Designing a minibinder against cytochrome c

This site on a gammaproteobacterial cytochrome c poses a mixed chemical problem. Its helices carry positively charged lysines and arginines, while an adjoining loop offers mostly backbone and small nonpolar side chains. A binder has to suit both surfaces at once.

Target sequence: MKQVIAFIILCMFSTSIYAQNFDADFNPEMVIKYRVDFMTAVKGHNNGIKAVVNGAVPFPDHLSMHVDALEKLFERIPELFPEGSDFGETHAKDAIWDNPEKFSDTVTKAQQALSDFKKVVAAGDMAQTRSAFKEFGKNSCGSCHRAFKRKHDH

Starting binder, 88 residues: DIREVVAGLSPEQAAALLDIMAAFNSDDPDEEEKENNREIFLAAVRFQMGEAAFEKFSGFSPDQLLELQRLLDNDPEFRAGVEELASR

This is the structural model for those sequences.
């Protein structure tokens, strides 16, 4: 009886300490801010590809660098949406956290679209690359934003 | 007017316009993305079509560029007209 009560009290105190350390190790406001900055980096590489494939800038050799950067960034997107980061100033739909399998499938589709685009880039035909970039946008940024990004109300 | 500017393009300019617009795939861009798309479009027109073509398109607002994108993507008669012009 006394040892069982002391054990229960010790576990309760340990749980409380762990919960405080877990909250301190997980700052949801900073995760949301980091996620926004992360997606801004993704947008920057996408805009870089758009400018390069159209010849708007004289840096054709930068194309593969942007694609490689996007590949690394897309790998990490699923990590950016932990439980508890769905409050505050966020553009993300609750469906990300309410339907994690659908979100995971959509991210996988976007990663596959990037892989397909990367193959076209490696072939080196800029006209084919421009056409493939249109398809990439539909199957990556467009499909994820339609399902999981908040829109303006009508 | 978008249709007047496009109808006045040479075959080479029409072909270049189709190539440039292939890179523009934003479904519902916000105001910042519309302006960025316009800046990239105008720079591409200058590089690929020359200064005279740049001046023709330099008056396009971000919304007019989005409308041109939507016409090319979603109006088969408009797109076919530009493709026919490009093939002359």
């Amino acid at each position: 009886m006394k040892q069982v009560i002391a054990f229960i009290i010790l576990c309760m105190f340990s749980t409380s300490i762990y919960a405080q350390n877990f909250d301190a190790d997980f700052n949801p406001e900073m995760v949301i801010k980091y996620r926004v900055d992360f997606m801004t980096a993704v947008k920057g590489h996408n805009n870089g590809i758009k400018a390069v494939v159209n010849g708007a800038v004289p840096f054709p050799d930068h194309l593969s660098m942007h694609v490689d950067a996007l590949e690394k960034l897309f790998e990490r997107i699923p990590e950016l949406f932990p439980e508890g980061s769905d409050f505050g100033e966020t553009h993300a739909k609750d469906a990300i956290w309410d339907n994690p399998e659908k979100f995971s499938d959509t991210v996988t589709k976007a990663q596959q679209a990037l892989s397909d685009f990367k193959k076209v880039v490696a072939a080196g035909d800029m006209a084919q690359t421009r056409s493939a970039f249109k398809e990439f946008g539909k199957n990556s940024c467009g499909s994820c934003h339609r399902a999981f990004k908040r829109k303006h109300d009508h | 007017d978008i249709r007047e500017v496009v109808a006045g393009l040479s075959p080479e300019q029409a072909a270049a316009l189709l190539d440039i617009m292939a890179a523009f795939n934003s479904d519902d861009p916000d105001e910042e993305e519309k302006e960025n798309n316009r800046e990239i479009f105008l720079a591409a027109v200058r590089f690929q079509m020359g200064e005279a073509a740049f001046e023709k398109f330099s008056g396009f607002s971000p919304d007019q560029l989005l409308e041109l994108q939507r016409l090319l993507d979603n109006d088969p008669e408009f797109r076919a007209g530009v493709e026919e012009l490009a093939s002359r």

All structures and binding outcomes here come from computation, and none has been measured. Each mutant is built on and compared with the best design so far, called the reference. Replacements are always in the binder.

1. Ala23, in a binder loop, rests against target Phe133. What does Ala23Gly do to the interaction? Result: Nothing notable; the predicted interaction holds, and the reference stays. Glycine only grazes target Lys50, Asn54, Arg130 and Phe133, so the lost methyl group seems to contribute little.

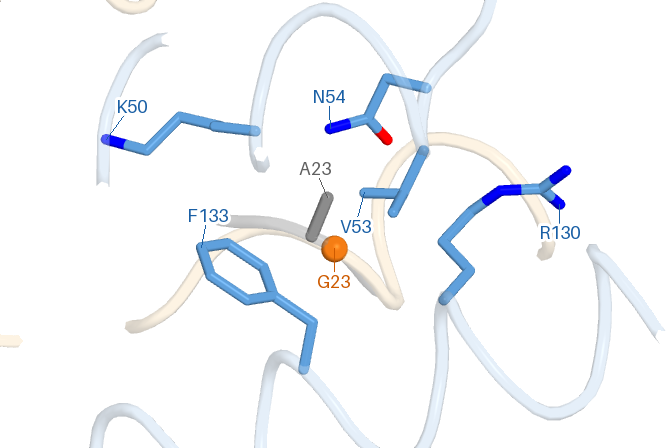
Ala23Gly, with the old residue in gray, the new in orange, and target residues including Asn54, Arg130 and Phe133 in blue. Dashes in these pictures mark polar contacts in a single prediction; the text counts only contacts that most of the models share.

2. Phe47, on binder helix 3, lies against target Gly55 and Ala56. Does Phe47Arg, together with Ala23Gly, help or hurt? Result: It helps predicted binding, and both replacements enter the reference. Arg47 hydrogen-bonds to the backbone of target Gly55 and Val57 and lies against Gly55 and Pro58. Since Ala23Gly alone is neutral, the gain probably comes from arginine, which offers the loop hydrogen-bond donors that phenylalanine lacks.

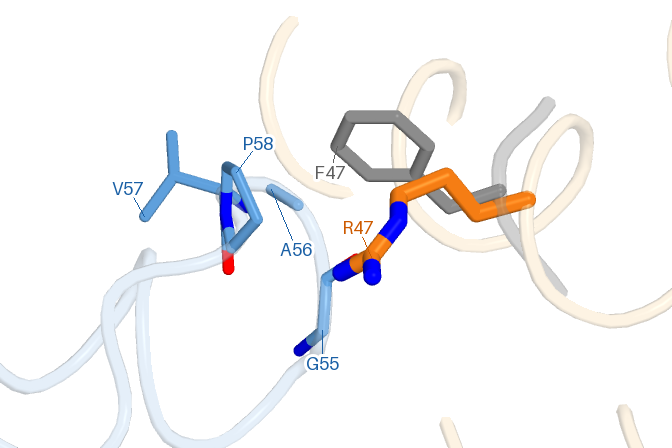
Phe47Arg beside target Gly55, Ala56, Val57 and Pro58.

3. Binder Asp27 and Glu33 form salt bridges with target Arg146 and Lys50, respectively. What is the net effect of Asp27Leu with Glu33Tyr? Result: A large predicted loss in binding, so the reference stands. The mutant cannot be placed reliably on the target, plausibly because it gives up acids that complement a basic surface.

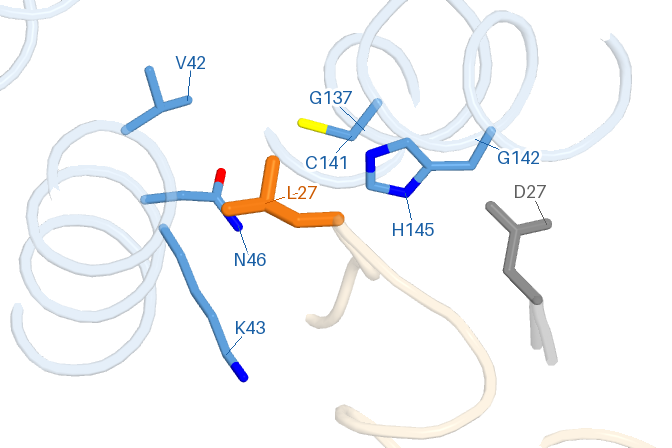
Asp27Leu overlaid on the reference pose, near target Lys43, Asn46 and His145.

4. Binder Gln48 hydrogen-bonds to the backbone of target Asn54. Is binding preserved in the Gln48Arg mutant? Result: Preserved and improved in the prediction, making this the reference. Arg48 sits near target Arg130, where like charges should repel. Binder Ala44 gains contact with target Ala56, but the contacts do not clearly explain the improvement.

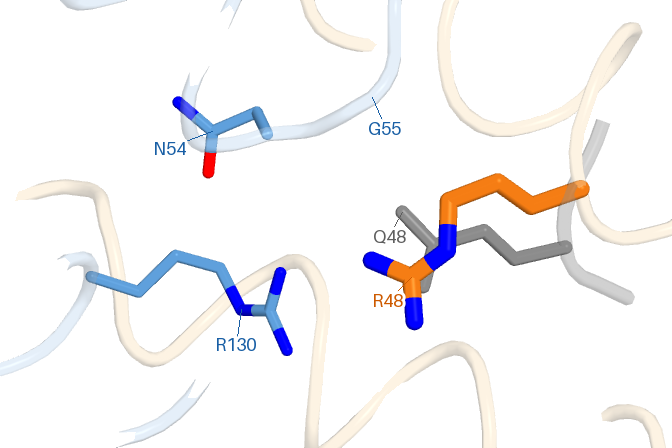
Gln48Arg with target Asn54, Gly55 and Arg130.

5. Binder Asn25 leans on target Lys134, while Arg47 hydrogen-bonds to the target loop. What do Asn25Gln and Arg47Leu do to the interaction? Result: They are predicted to loosen it greatly and are dropped. Gln25 hydrogen-bonds to the backbone of target Phe133, but Leu47 only brushes target Gly55. Losing arginine's hydrogen bonds is a likely cause, though neither replacement is tested alone.

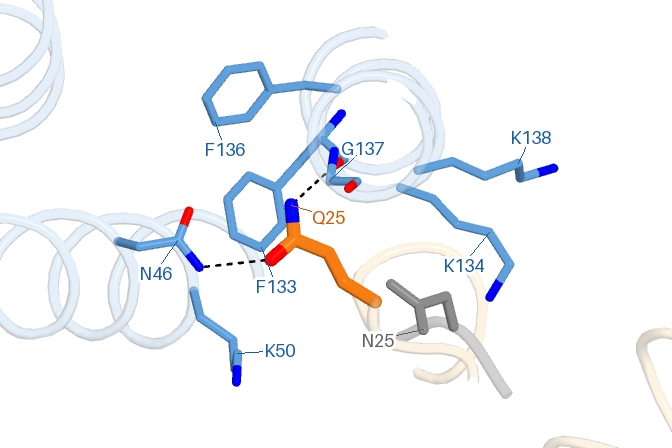
Asn25Gln near target Phe133, Lys134 and Gly137.

6. Binder Phe24 rests on target Lys50 and Asn54, and Arg48 lies near target Arg130. Does Phe24Trp with Arg48Met help or hurt? Result: It hurts predicted binding, and the reference stays. Trp24 hydrogen-bonds to Asn54 but leaves Lys50, and Met48 scarcely reaches Asn54. Any relief from charge repulsion apparently fails to offset the other changes.

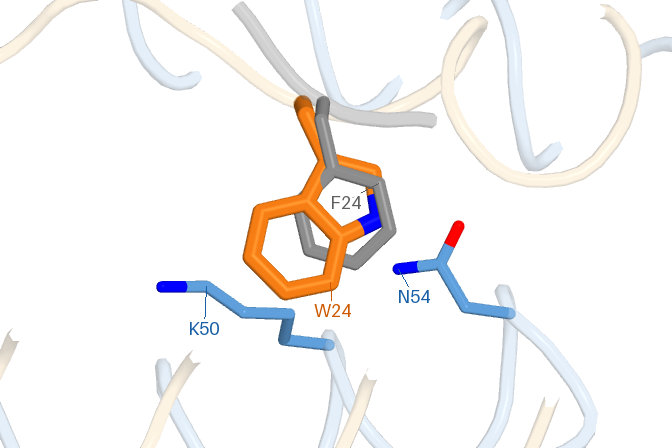
Phe24Trp with target Lys50 and Asn54.

7. Ala43, on binder helix 3, sits against target Ala56. What is the net effect of Ala43Leu? Result: A large net loss in computed binding, so alanine stays. Leucine still contacts Ala56, which leaves the loss without an obvious cause. Its bulk may keep the helix from settling close to the loop.

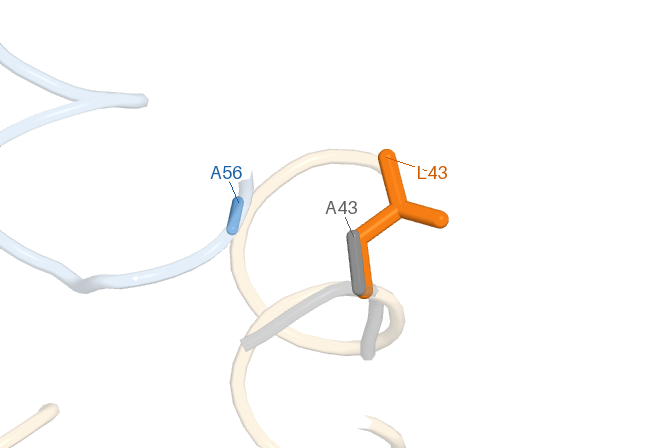
Ala43Leu facing target Ala56.

8. Asp73, on binder helix 5, forms a salt bridge with target Lys134. Is binding preserved in the Asp73Ser mutant? Result: No, predicted binding is reduced, and the reference stands. Serine hardly reaches Lys134, and the backbone of binder Phe24 loses its hydrogen bond to that lysine. Position 73 seems to need a side chain that engages Lys134.

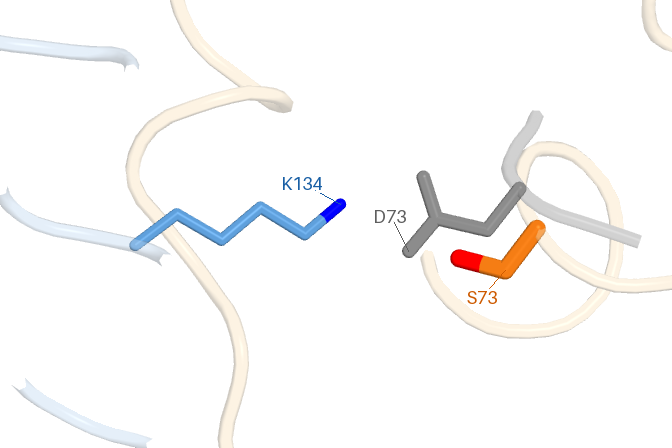
Asp73Ser beside target Lys134.

9. Binder Gly23 grazes target Asn54, Arg130 and Phe133, and Glu32 pairs with target Lys43. What do Gly23Glu and Glu32Phe do to the interaction? Result: They loosen the modelled interaction sharply and are discarded. No dependable bound arrangement emerges. The lost salt bridge, the new charge in the binder loop, or both could be responsible.

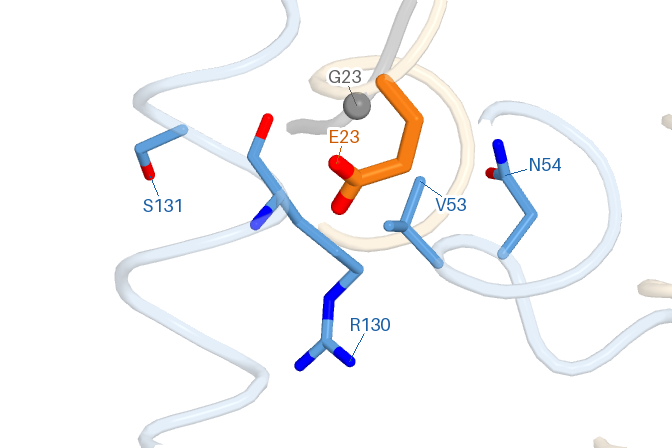
Gly23Glu near target Val53, Asn54, Arg130 and Ser131.

10. Binder Arg47 bonds to the target loop's backbone, and Asp73 pairs with target Lys134. Does Arg47Ile with Asp73Trp help or hurt? Result: It hurts predicted binding badly, and neither is kept. The binder's placement becomes uncertain. Isoleucine, like leucine, cannot supply arginine's hydrogen bonds, a plausible cause that this pair does not isolate.

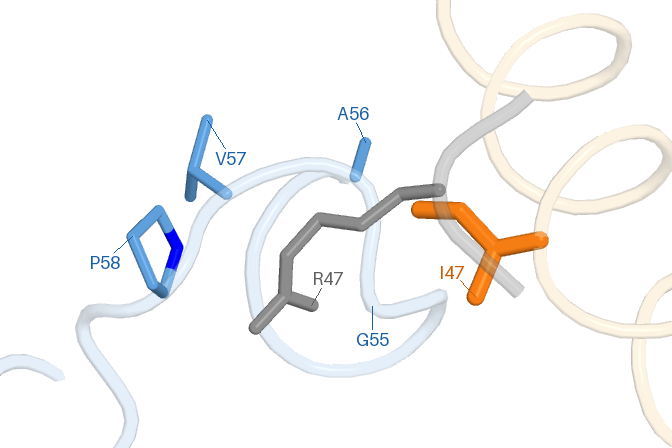
Arg47Ile beside target Gly55, Ala56, Val57 and Pro58.

11. Binder Gly23 touches the target only lightly, and Glu77, on helix 6, makes no lasting contact. What is the net effect of Gly23Leu with Glu77Asp? Result: Essentially no net effect is predicted, so the reference stays. Leu23 nestles against target Val53, Asn54, Arg130 and Phe133, while Asp77 remains unengaged. Binder Asp19 and Phe24 lose backbone hydrogen bonds, perhaps cancelling the added packing.

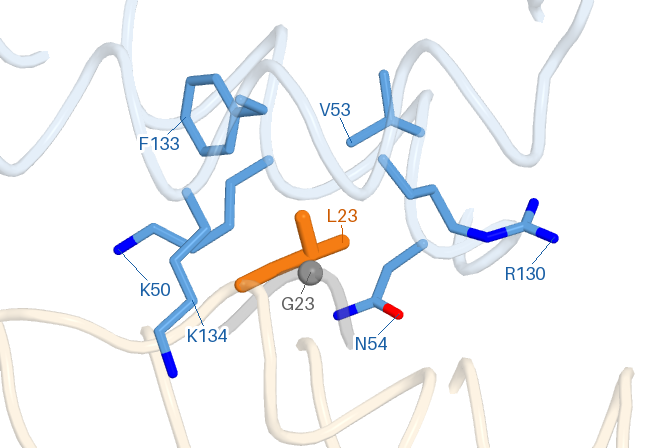
Gly23Leu among target Val53, Asn54, Arg130 and Phe133.

12. Binder Ile20 brushes target Asn54, and Met49 has no steady partner on the target. Is binding preserved with Ile20Thr and Met49Phe? Result: Predicted binding is preserved and improved, and both join the reference. Neither new residue adds contact, but binder Gly23 gains a backbone hydrogen bond to Asn54, and Asn25 bonds to the backbone of target Phe133. The benefit may be indirect, through the position of the binder loop.

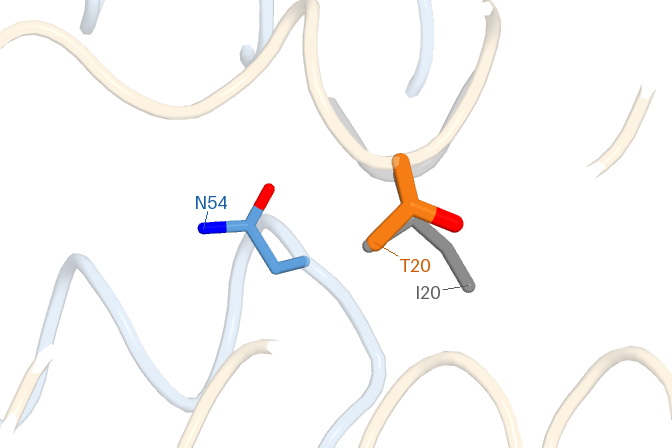
Ile20Thr near target Asn54.

13. Binder Ile2 makes no lasting target contact, and Asp73 still pairs with target Lys134. What do Ile2Leu and Asp73Trp do to the interaction? Result: They tighten it in the prediction, and both are carried forward. Leu2 stays unengaged, while Trp73 lies against Lys134 and the backbones of binder Met21 and Ala22 bond to target Asn54. An aromatic ring against lysine may substitute for the salt bridge, though Leu2 could also contribute. This points to Arg47Ile as the likelier problem in mutant 10.

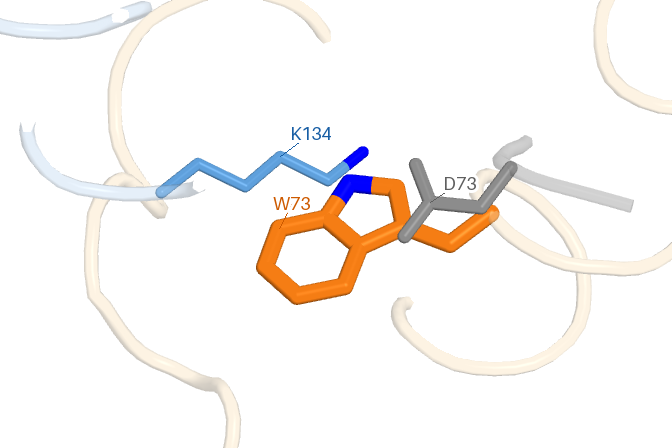
Asp73Trp beside target Lys134.

14. Binder Met21 bonds through its backbone to target Asn54, and Ile40 rests on target Lys50 and Ala51. Does Met21Lys with Ile40Val help or hurt? Result: It hurts computed binding severely, and the reference stands. Val40 keeps those partners and adds Asn54, but binder positions 21 and 22 lose their bonds to Asn54. A disturbed loop may explain the loss, with either replacement contributing.

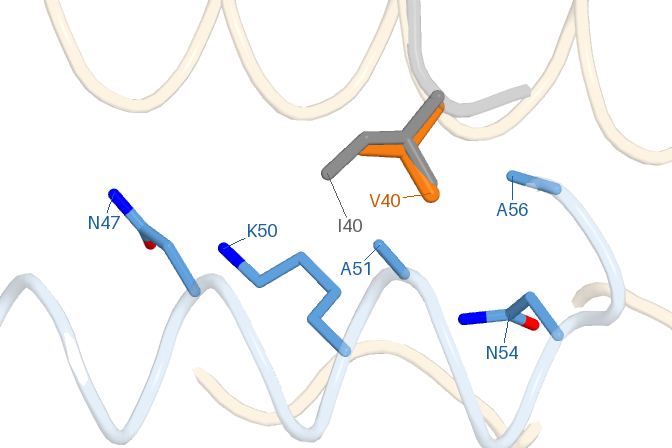
Ile40Val with target Lys50, Ala51 and Asn54.

15. Binder Ala44 fits against target Asn54 and Ala56. What is the net effect of Ala44Val? Result: A large predicted loss, so alanine stays. Valine touches the same residues, but the binder shifts, and its Met21 and Ala22 lose their hydrogen bonds to Asn54. The branched side chain probably needs more room than this spot allows.

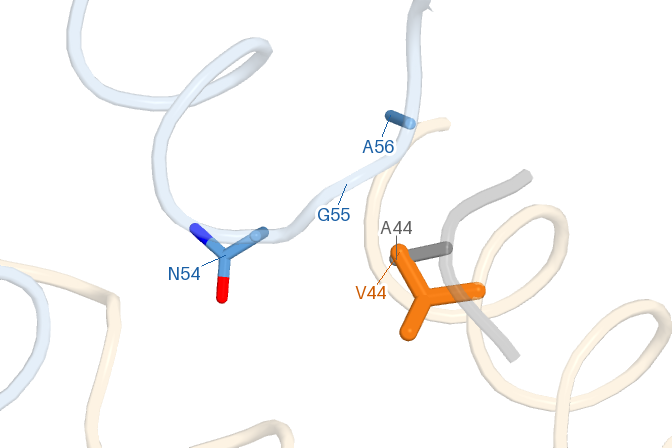
Ala44Val facing target Asn54, Gly55 and Ala56.

16. Binder Ala43 touches target Ala56, and Arg48, still near target Arg130, now bonds to the backbone of target Asn54. Is binding preserved with Ala43Lys and Arg48Glu? Result: No, it is predicted to fall steeply, and both are dropped. No reliable complex emerges. Glutamate might attract Arg130, but crowding at position 43 or the loss of arginine's hydrogen bond could outweigh that.

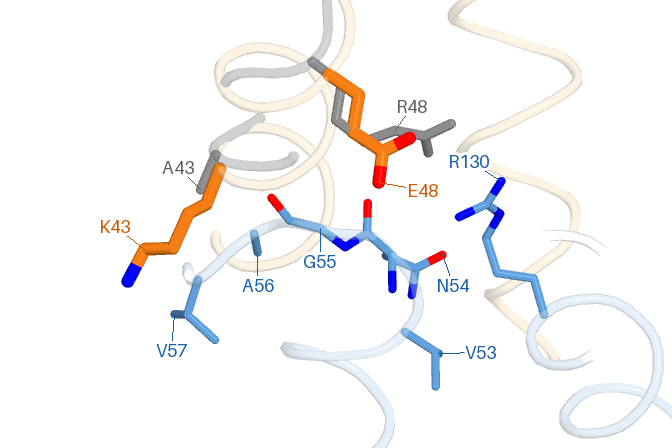
Arg48Glu and Ala43Lys overlaid on the reference pose, near target Asn54, Ala56 and Arg130.

The best design is mutant 13, predicted to bind far better than the start, with a confidently modelled interface. It carries Ile2Leu, Ile20Thr, Ala23Gly, Phe47Arg, Gln48Arg, Met49Phe and Asp73Trp.

Final sequence: DLREVVAGLSPEQAAALLDTMAGFNSDDPDEEEKENNREIFLAAVRRRFGEAAFEKFSGFSPDQLLELQRLLWNDPEFRAGVEELASR

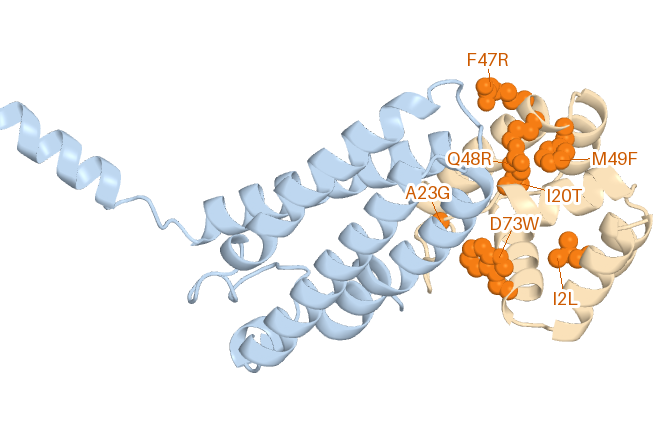
The final complex, with the target pale blue, the binder pale orange and the side chains that differ from the start as orange spheres.

The predictions favor a binder whose helix 3 lies close to the target loop, with small alanines at 43 and 44 and arginines at 47 and 48 donating hydrogen bonds to the target backbone. The favored design keeps acids at 19, 27, 32 and 33 opposite target Arg130, Arg146, Lys43 and Lys50, respectively. Its Phe24 and Ile40 rest on target Lys50, and its loop backbone at 21 and 22 bonds to target Asn54. Position 73 does best engaging target Lys134, by charge or by aromatic packing, while position 23 tolerates glycine, alanine or leucine. The changes to avoid, on these predictions, are added bulk at 43 or 44 and, judging from paired replacements, aliphatic residues at 47 or hydrophobic residues in place of the acids at 27, 32 and 33.